User: A lone aspartate sits on a helix among mostly uncharged residues at one site on a DUF4325 domain-containing protein from a Chloroflexota bacterium. The binder is a nanobody, numbered sequentially along its chain.

Target: MDIALQAEPLYKDGSRSAGAQFAARLMAYLSESPDNRVVIDFSGVRTLGTGFADEAFGRLFLRLGAATFLSQLTFSNATRTVAASIDRAITMRVDSGASPEQFNNKVDS

Starting nanobody: QVQLVESGGALVQPGGSLRLSCAASGFTDYIPIMRWYRQAPGKEREWVAGMIRLSGVTSYEDSVKGRFTISRDDARNTVYLQMNSLKPEDTAVYYCNVFSSNDYWGQGTQVTVSS

The predicted pose of the binder on its target:
């Protein structure tokens, strides 16, 4: 699945709620199969709103777990600002003291 | 200008250890995500390990958990993969991957586990 984020209605909305809906859609798809892949293309995206980034990527990381996030989700054409926003959003959620693997229901691995 | 160079691949016996290095140069942008992949002959490239830079969170593919460790040295701008208890099925070309502005890939380094 290839996503041009600039064209996404939820990105154009840009609210925290829209970020949460975006994350829920990605989570549903990525959790269905380990063979599912998402590429998010940031062409034309200069910044991410803090609330949108927190929900779209920070919450997504916690709910997918690190293994699924790192193996199945990739990014392209990000500005320095966007790349830093993604990392910060993930880090702020991880600093809640919970392991990403604790949020993955497949803990027997 | 931007370059990833893997090194450390070798022929080792089963049960042996190797440390792979991935030296990143020419990167002026932030690198939030670092990964290792591998590709065995006739197979698709598969994700092996990954790390989130700021948090330090690491994660591994199930078949390498407990045997492989991803780490980094920020001063040298280098990513490592420590591989212990190597098995014949670990034989592959290993690739370093980082996300900065885009995904960047190294050229690969060959690891062969055989008696």
């Amino acid at each position: 699945m290839d996503i041009a984020l600039q064209a996404e209605p939820l990105y154009k909305d840009g609210s925290r709620s829209a970020g949460a809906q975006f994350a829920a859609r990605l989570m549903a798809y990525l959790s269905e199969s380990p063979d599912n892949r998402v590429v998010i293309d940031f062409s034309g995206v200069r910044t991410l709103g803090t609330g949108f980034a927190d929900e779209a990527f920070g919450r997504l990381f916690l709910r997918l777990g690190a293994a699924t996030f790192l193996s199945q989700l990739t990014f392209s054409n990000a500005t320095r600002t966007v790349a830093a926003s993604i990392d910060r959003a993930i880090t702020m959620r991880v600093d809640s003291g919970a392991s990403p693997e604790q949020f993955n229901n497949k803990v027997d691995s | 200008q931007v370059q990833l160079v893997e090194s450390g691949g070798a022929l080792v016996q089963p049960g042996g250890s190797l440390r792979l290095s991935c030296a990143a140069s020419g990167f002026t942008d932030y690198i939030p995500i670092m990964r290792w992949y591998r590709q065995a002959p006739g197979k698709e490239r598969e994700w092996v390990a990954g790390m989130i830079r700021l948090s330090g969170v690491t994660s591994y593919e199930d078949s390498v958990k407990g045997r492989f460790t991803i780490s980094r040295d920020d001063a040298r701008n280098t990513v490592y993969l420590q591989m212990n208890s190597l098995k014949p099925e670990d034989t592959a070309v290993y690739y370093c991957n980082v996300f900065s502005s885009n995904d960047y890939w190294g050229q690969g380094t060959q690891v062969t586990v055989s008696s």

How do they meet?

Advisor: The aspartate is the target's Asp87, contacted by the nanobody's CDR1. CDR2 covers the target's Phe61, Leu70 and Thr91, while CDR3 follows a strand and loop from Phe75 to Ala78. Every structure and outcome here comes from computation, with nothing measured in an assay.

User: Is I52D/S55N tolerated without loss of affinity?

Advisor: No, predicted affinity falls sharply. In CDR2, Ile52 lies against the target's Phe61, Leu70 and Ile90, and Ser55 contacts Thr91. The mutant has no reliable pose. A charge in that greasy patch is plausibly costly, but the mutations are not separated. The start remains the incumbent.

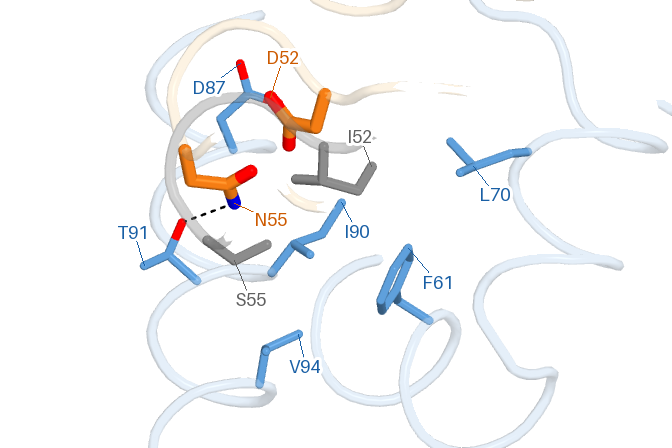
I52D/S55N near target Phe61, Leu70, Ile90 and Thr91, with old side chains gray, new ones orange and target residues blue. These views use one predicted model apiece and draw its polar contacts as dashes; the text goes by what most predictions agree on, which may be fewer bonds.

User: Comment on whether D29I/S101T favours or disfavours binding.

Advisor: It favours predicted binding and becomes the incumbent. CDR1 position 29 only grazes the target's Arg80 either way. In CDR3, Ser101 makes backbone hydrogen bonds with the target's Asn77 and Ala78, whereas Thr101 has no steady contact here. The contacts leave the gain unexplained.

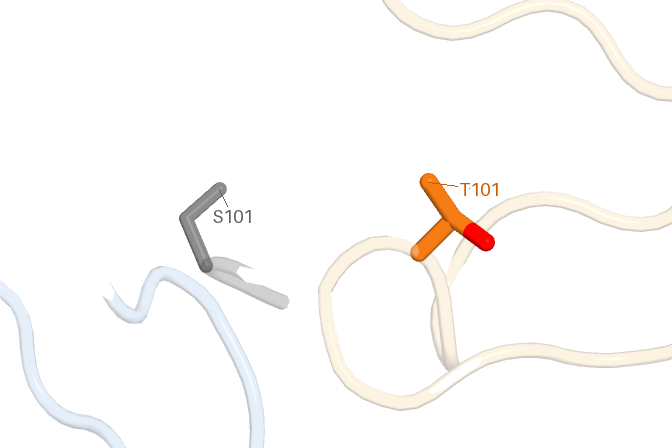
S101T, with the old binder laid onto the new pose and no target residue close enough to draw.

User: Would N102S bind better or worse than the incumbent?

Advisor: Worse, by prediction. Asn102 in CDR3 rests on the target's strand at Thr74 and Ser76. Serine trades that for a hydrogen bond to the Asn77 backbone, and may be too short to cover the strand.

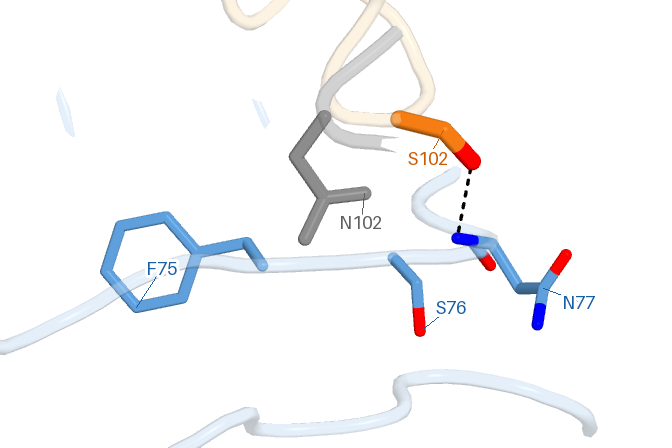
N102S near target Phe75, Ser76 and Asn77, with the old binder laid onto the new pose.

User: Verdict on G56V?

Advisor: Detrimental in the prediction. Neither residue at this CDR2 position holds a target contact, so contacts offer no explanation. Glycine may allow a loop shape that branched valine resists.

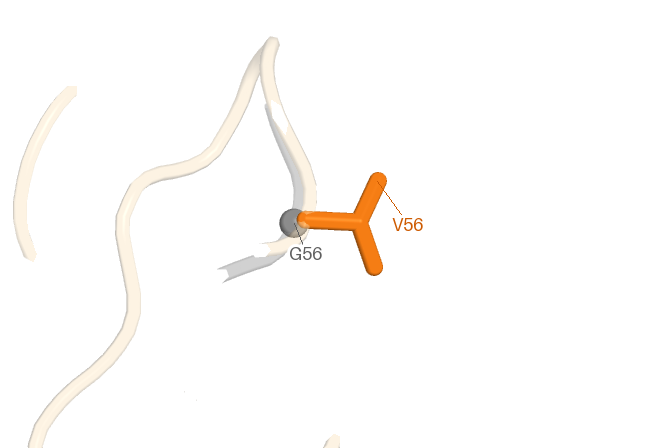
G56V, with no target residue close enough to draw.

User: How would binding shift with R35Y?

Advisor: It is predicted to weaken greatly. The binder's Arg35, in CDR1, hydrogen-bonds to the target backbone at Leu70 and Leu73. Tyrosine still touches Leu70 but keeps only the Leu73 bond. Arginine's long, multi-donor side chain probably bridges backbone carbonyls better than a single hydroxyl can.

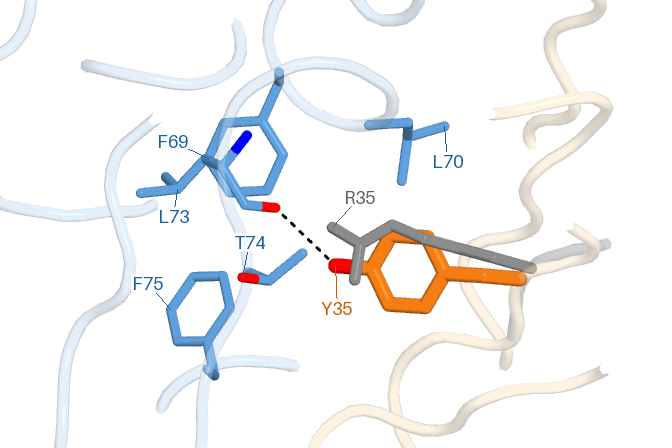
R35Y beside target Phe69, Leu70 and Leu73 to Phe75.

User: Does affinity survive Y30W/T58K?

Advisor: No, modelled affinity drops. Tyr30 in CDR1 lies across the target's Arg80, Ala83 and Ala84 and hydrogen-bonds to Asp87. Tryptophan retains only Arg80 and Ala84. Binder position 58 makes no lasting contact either way, so suspicion falls on the lost tyrosine, without proof.

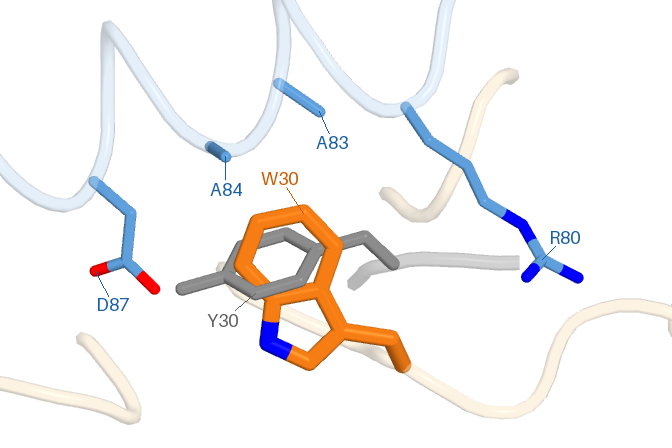
Y30W beside target Arg80, Ala83, Ala84 and Asp87.

User: Does Y30P/R53A favour or disfavour binding?

Advisor: It disfavours computed binding. Pro30 loses the tyrosine's contacts, and Ala53 in CDR2 loses arginine's glancing touch on the target's Asp87. The binder's Leu54 and Ser55 also lose backbone hydrogen bonds to Asp87 and Thr91. The hold on that helix seems to loosen, through either mutation or both.

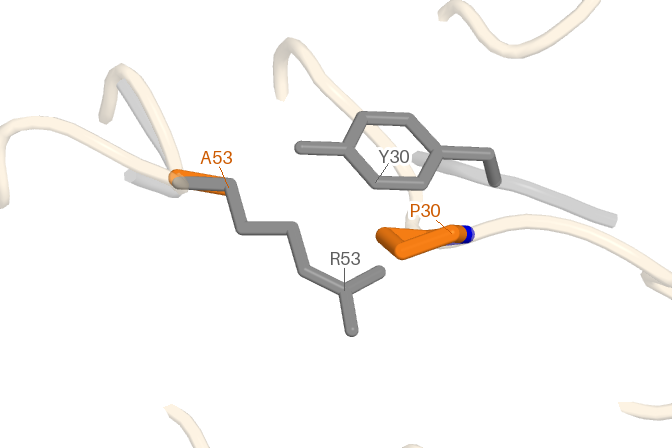
Y30P/R53A, with the old binder laid onto the new pose and no target residue close enough to draw.

User: Would L54S bind better or worse?

Advisor: Better, in the prediction, making it the incumbent. Leu54 in CDR2 bonds to the target's Asp87 through its backbone. Serine bonds through its side chain and still rests on Thr91. A small hydroxyl plausibly suits this polar spot. The binder's Thr101 also gains backbone bonds with the target's Asn77 and Ala78.

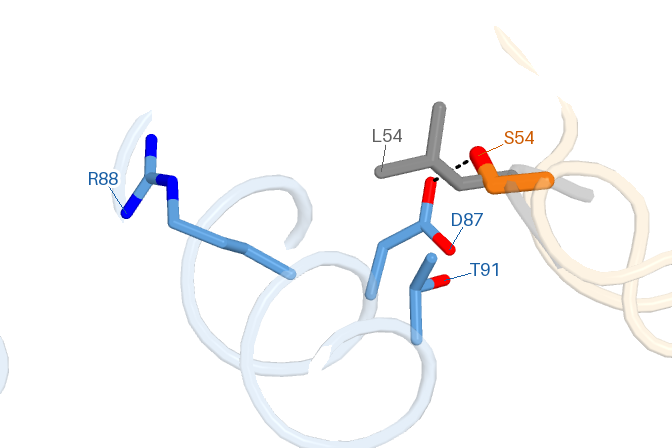
L54S beside target Asp87, Arg88 and Thr91.

User: What is the verdict on N102Q?

Advisor: Detrimental, as modelled. The binder's Asn102 now contacts the target's Ser76 and hydrogen-bonds to Asn77, while glutamine only brushes that stretch. The amide is the same, so the extra methylene probably misplaces it.

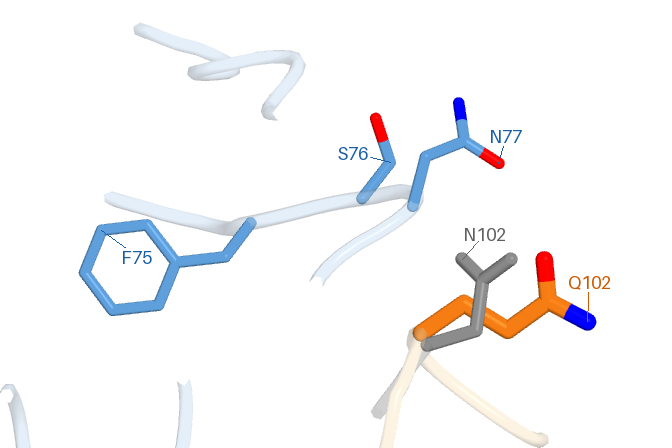
N102Q beside target Phe75, Ser76 and Asn77.

User: How would binding shift if the binder took on G50A?

Advisor: It is expected to weaken markedly. Gly50 in CDR2 scarcely meets the target's Leu70, and alanine presses against it. Meanwhile the binder's Tyr30, Ile33 and Val57 lose contact with Ala83, Phe75 and Phe61 respectively. The methyl may act as a wedge, gaining a contact at the expense of the wider fit.

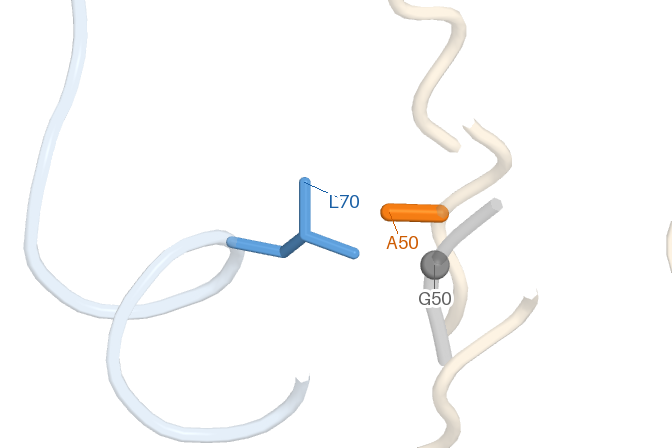
G50A beside target Leu70.

User: Is Y30L/F99Y tolerated?

Advisor: No, the predicted affinity loss is large. Leu30 keeps none of the tyrosine's helix contacts. In CDR3, Phe99 sits among the target's Phe75, Ala78 and Ala83; tyrosine exchanges Ala78 for Ile86, and the binder's hydrogen bonds to Asn77 disappear. A hydroxyl may fit that nonpolar pocket poorly, but the blame cannot be divided.

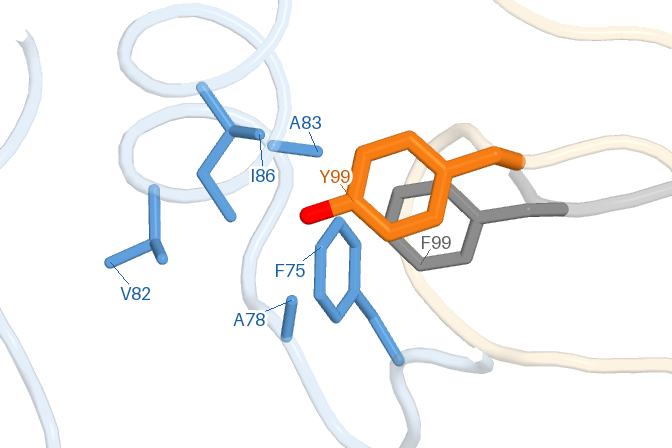
F99Y among target Phe75, Ala78, Val82, Ala83 and Ile86.

User: Comment on the effect of I29D on binding.

Advisor: Predicted binding is about the same, so Ile29 stays. Isoleucine has no steady contact, while the restored aspartate forms a salt bridge with the target's Arg80. However, the binder's Tyr30 slips off Arg80, Ala83 and Ala84, perhaps cancelling the benefit. This also hints that S101T drove the earlier paired gain.

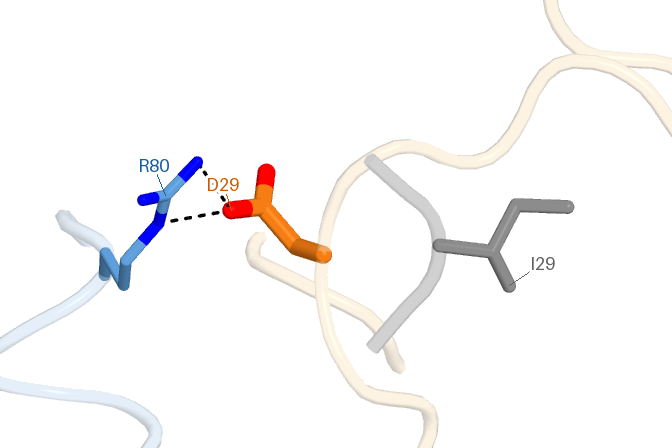
I29D beside target Arg80.

User: Would the S55T variant bind better or worse?

Advisor: Better, as computed, and this design is the new incumbent. Ser55 in CDR2 now touches only the target's Val94, whereas threonine reaches Thr91 too. Its methyl probably fills space along the helix, and the binder's Ser54 gains a hydrogen bond to Thr91.

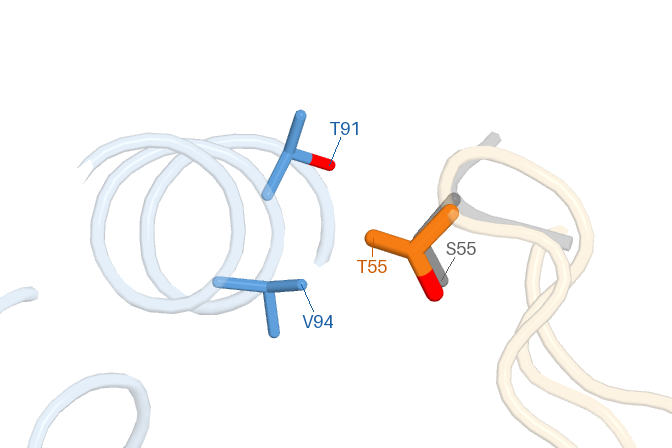
S55T beside target Thr91 and Val94.

User: Verdict on I52W/S54R?

Advisor: Strongly detrimental in the model. The binder's Ile52 contacts the target's Phe61; tryptophan instead meets Phe69, Leu70 and Ile90, and the pose moves. Arg54 loses serine's hydrogen bonds to Asp87 and Thr91, despite a charge that could complement the aspartate. Either residue may be too bulky.

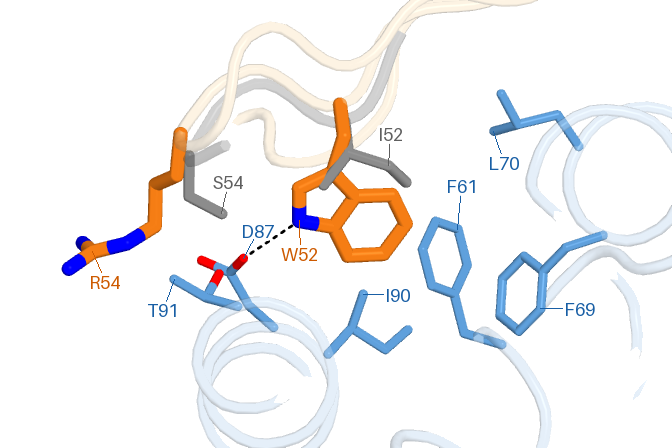
I52W/S54R near target Phe61, Phe69, Leu70, Asp87, Ile90 and Thr91.

User: How would R35T shift binding?

Advisor: It would likely weaken a great deal. Threonine at binder position 35 loses both bonds to the target backbone at Leu70 and Leu73, presumably for lack of reach. The binder repositions, and CDR3 loses bonds to Asn77 and Ala78, suggesting that arginine anchors the whole arrangement.

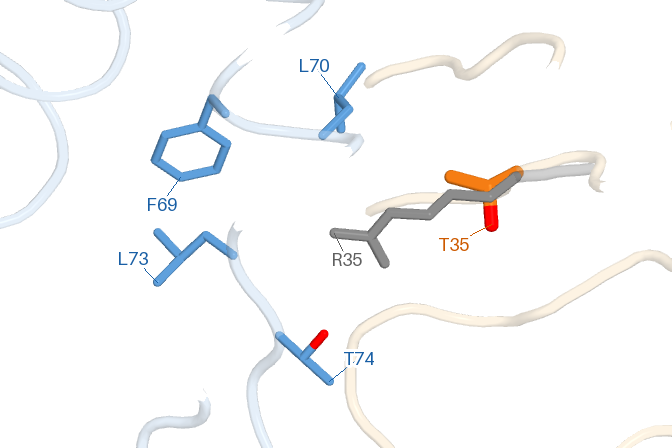
R35T near target Phe69, Leu70, Leu73 and Thr74.

User: Is T28V/T55S tolerated without loss of affinity?

Advisor: No, predicted affinity declines. Val28 in CDR1 loses threonine's faint touch on the target's Arg80. Ser55 still meets Thr91 and Val94, but the binder's Ser54 no longer bonds to Thr91. That agrees with the earlier preference for Thr55, although T28V may contribute.

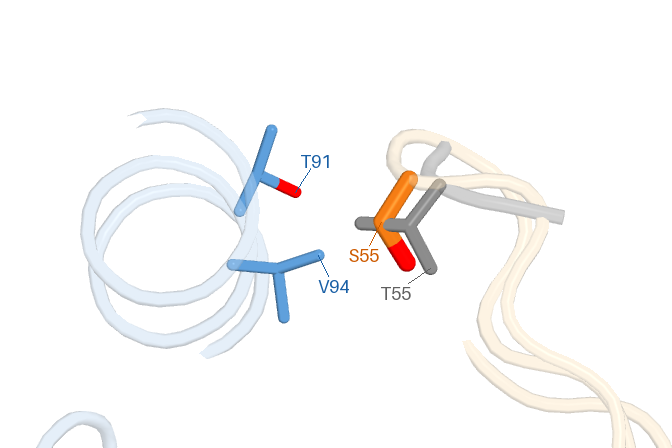
T55S beside target Thr91 and Val94.

User: Does R35Y/V57Y favour or disfavour binding?

Advisor: It heavily disfavours modelled binding. In CDR2, Tyr57 settles against the target's Phe61, Val94 and Pro100, improving on valine's marginal contacts. But the binder's Tyr35 again lacks the Leu70 backbone bond, and the pose changes. R35Y alone is already very costly, so V57Y's own effect is unknown.

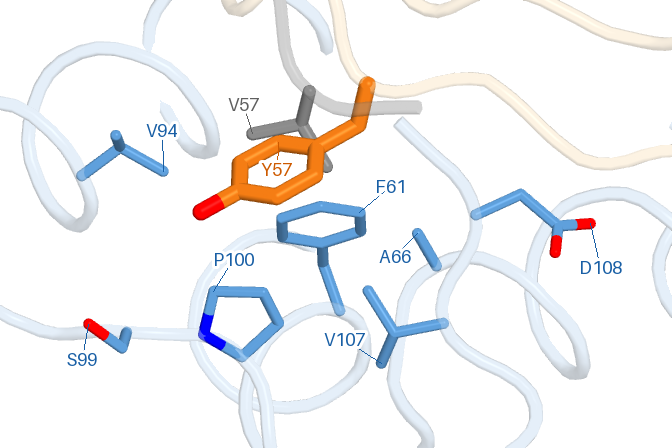
V57Y near target Phe61, Ala66, Val94 and Pro100.

User: Would Y30A/R35K bind better or worse than the incumbent?

Advisor: Far worse, by prediction. The binder's Ala30 gives up the helix contacts and the bond to the target's Asp87. Lys35 preserves the backbone bonds to Leu70 and Leu73, yet the pose shifts and framework Trp47 leaves the target's Ala67. With Tyr30 also gone, lysine's adequacy remains open.

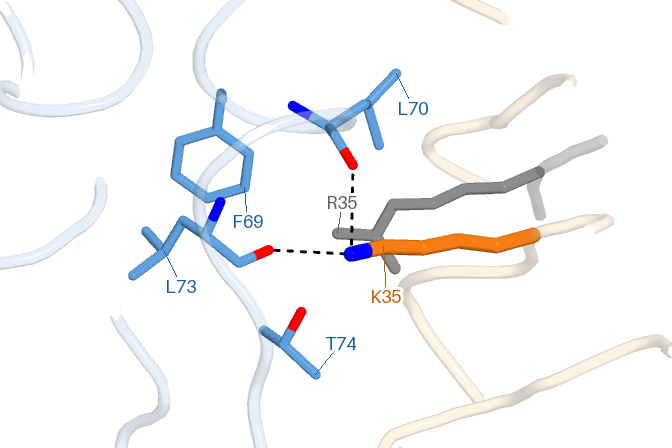
R35K beside target Phe69, Leu70, Leu73 and Thr74.

User: And the verdict on T101I?

Advisor: Severely detrimental, as predicted. The binder's Thr101 now shares a backbone bond with the target's Ala78 and leans on Arg80. Isoleucine merely skims Phe75 and Ser76, and the binder's Asn102 loses its bond to the Asn77 backbone. A larger, nonpolar side chain seems to displace CDR3 from the target's loop.

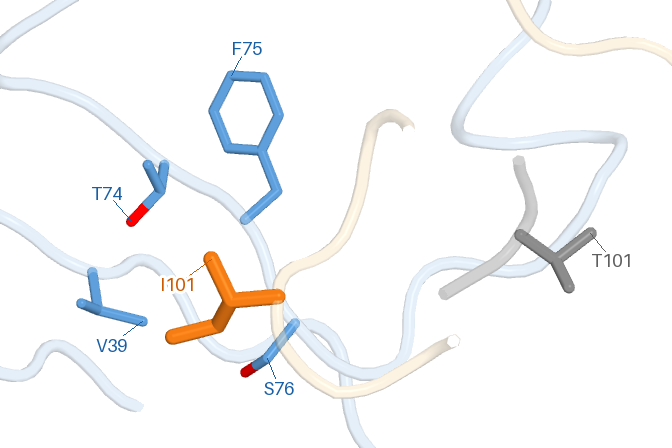
T101I near target Val39, Thr74, Phe75 and Ser76, with the old binder laid onto the new pose.

User: Which design is best overall?

Advisor: The one carrying D29I/L54S/S55T/S101T. It is predicted to bind far better than the start, with a confidently modelled interface.

Final nanobody: QVQLVESGGALVQPGGSLRLSCAASGFTIYIPIMRWYRQAPGKEREWVAGMIRSTGVTSYEDSVKGRFTISRDDARNTVYLQMNSLKPEDTAVYYCNVFSTNDYWGQGTQVTVSS

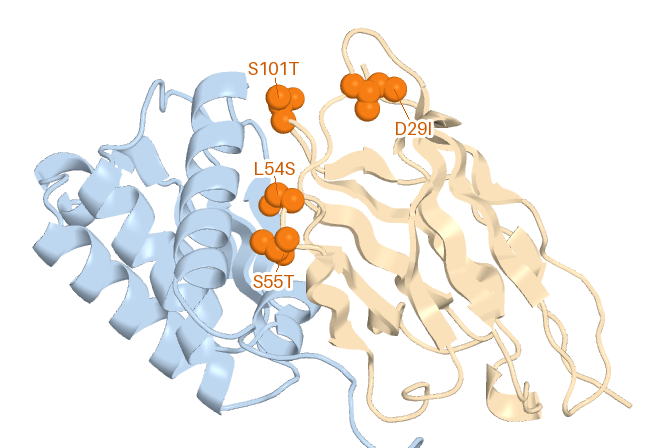
The final complex, with the target pale blue, the binder pale orange and side chains that differ from the start as orange spheres.

User: What does this target want from a binder?

Advisor: The predictions favour Arg35 reaching the target backbone at Leu70 and Leu73, with Gly50 leaving room for Leu70. Along the target's Asp87 helix, they favour small hydroxyl residues, Ser54 and Thr55. They also support keeping Tyr30 against that helix, Ile52 on the target's Phe61 and Phe99 on Phe75, though those positions change only in paired mutations. The binder's Ile33, Trp47 and Ser59 add contacts but are untested.

At the target's Asn77 and Ala78, the predictions favour a small polar residue at binder position 101, preferably threonine, and the exact reach of Asn102. They argue against enlarging Gly50 or Gly56, putting tyrosine or threonine at 35 or isoleucine at 101, and, less certainly, adding charge or bulk at 52 and bulk at 54. A new contact, even a salt bridge, brings no assured gain when it unsettles its neighbours.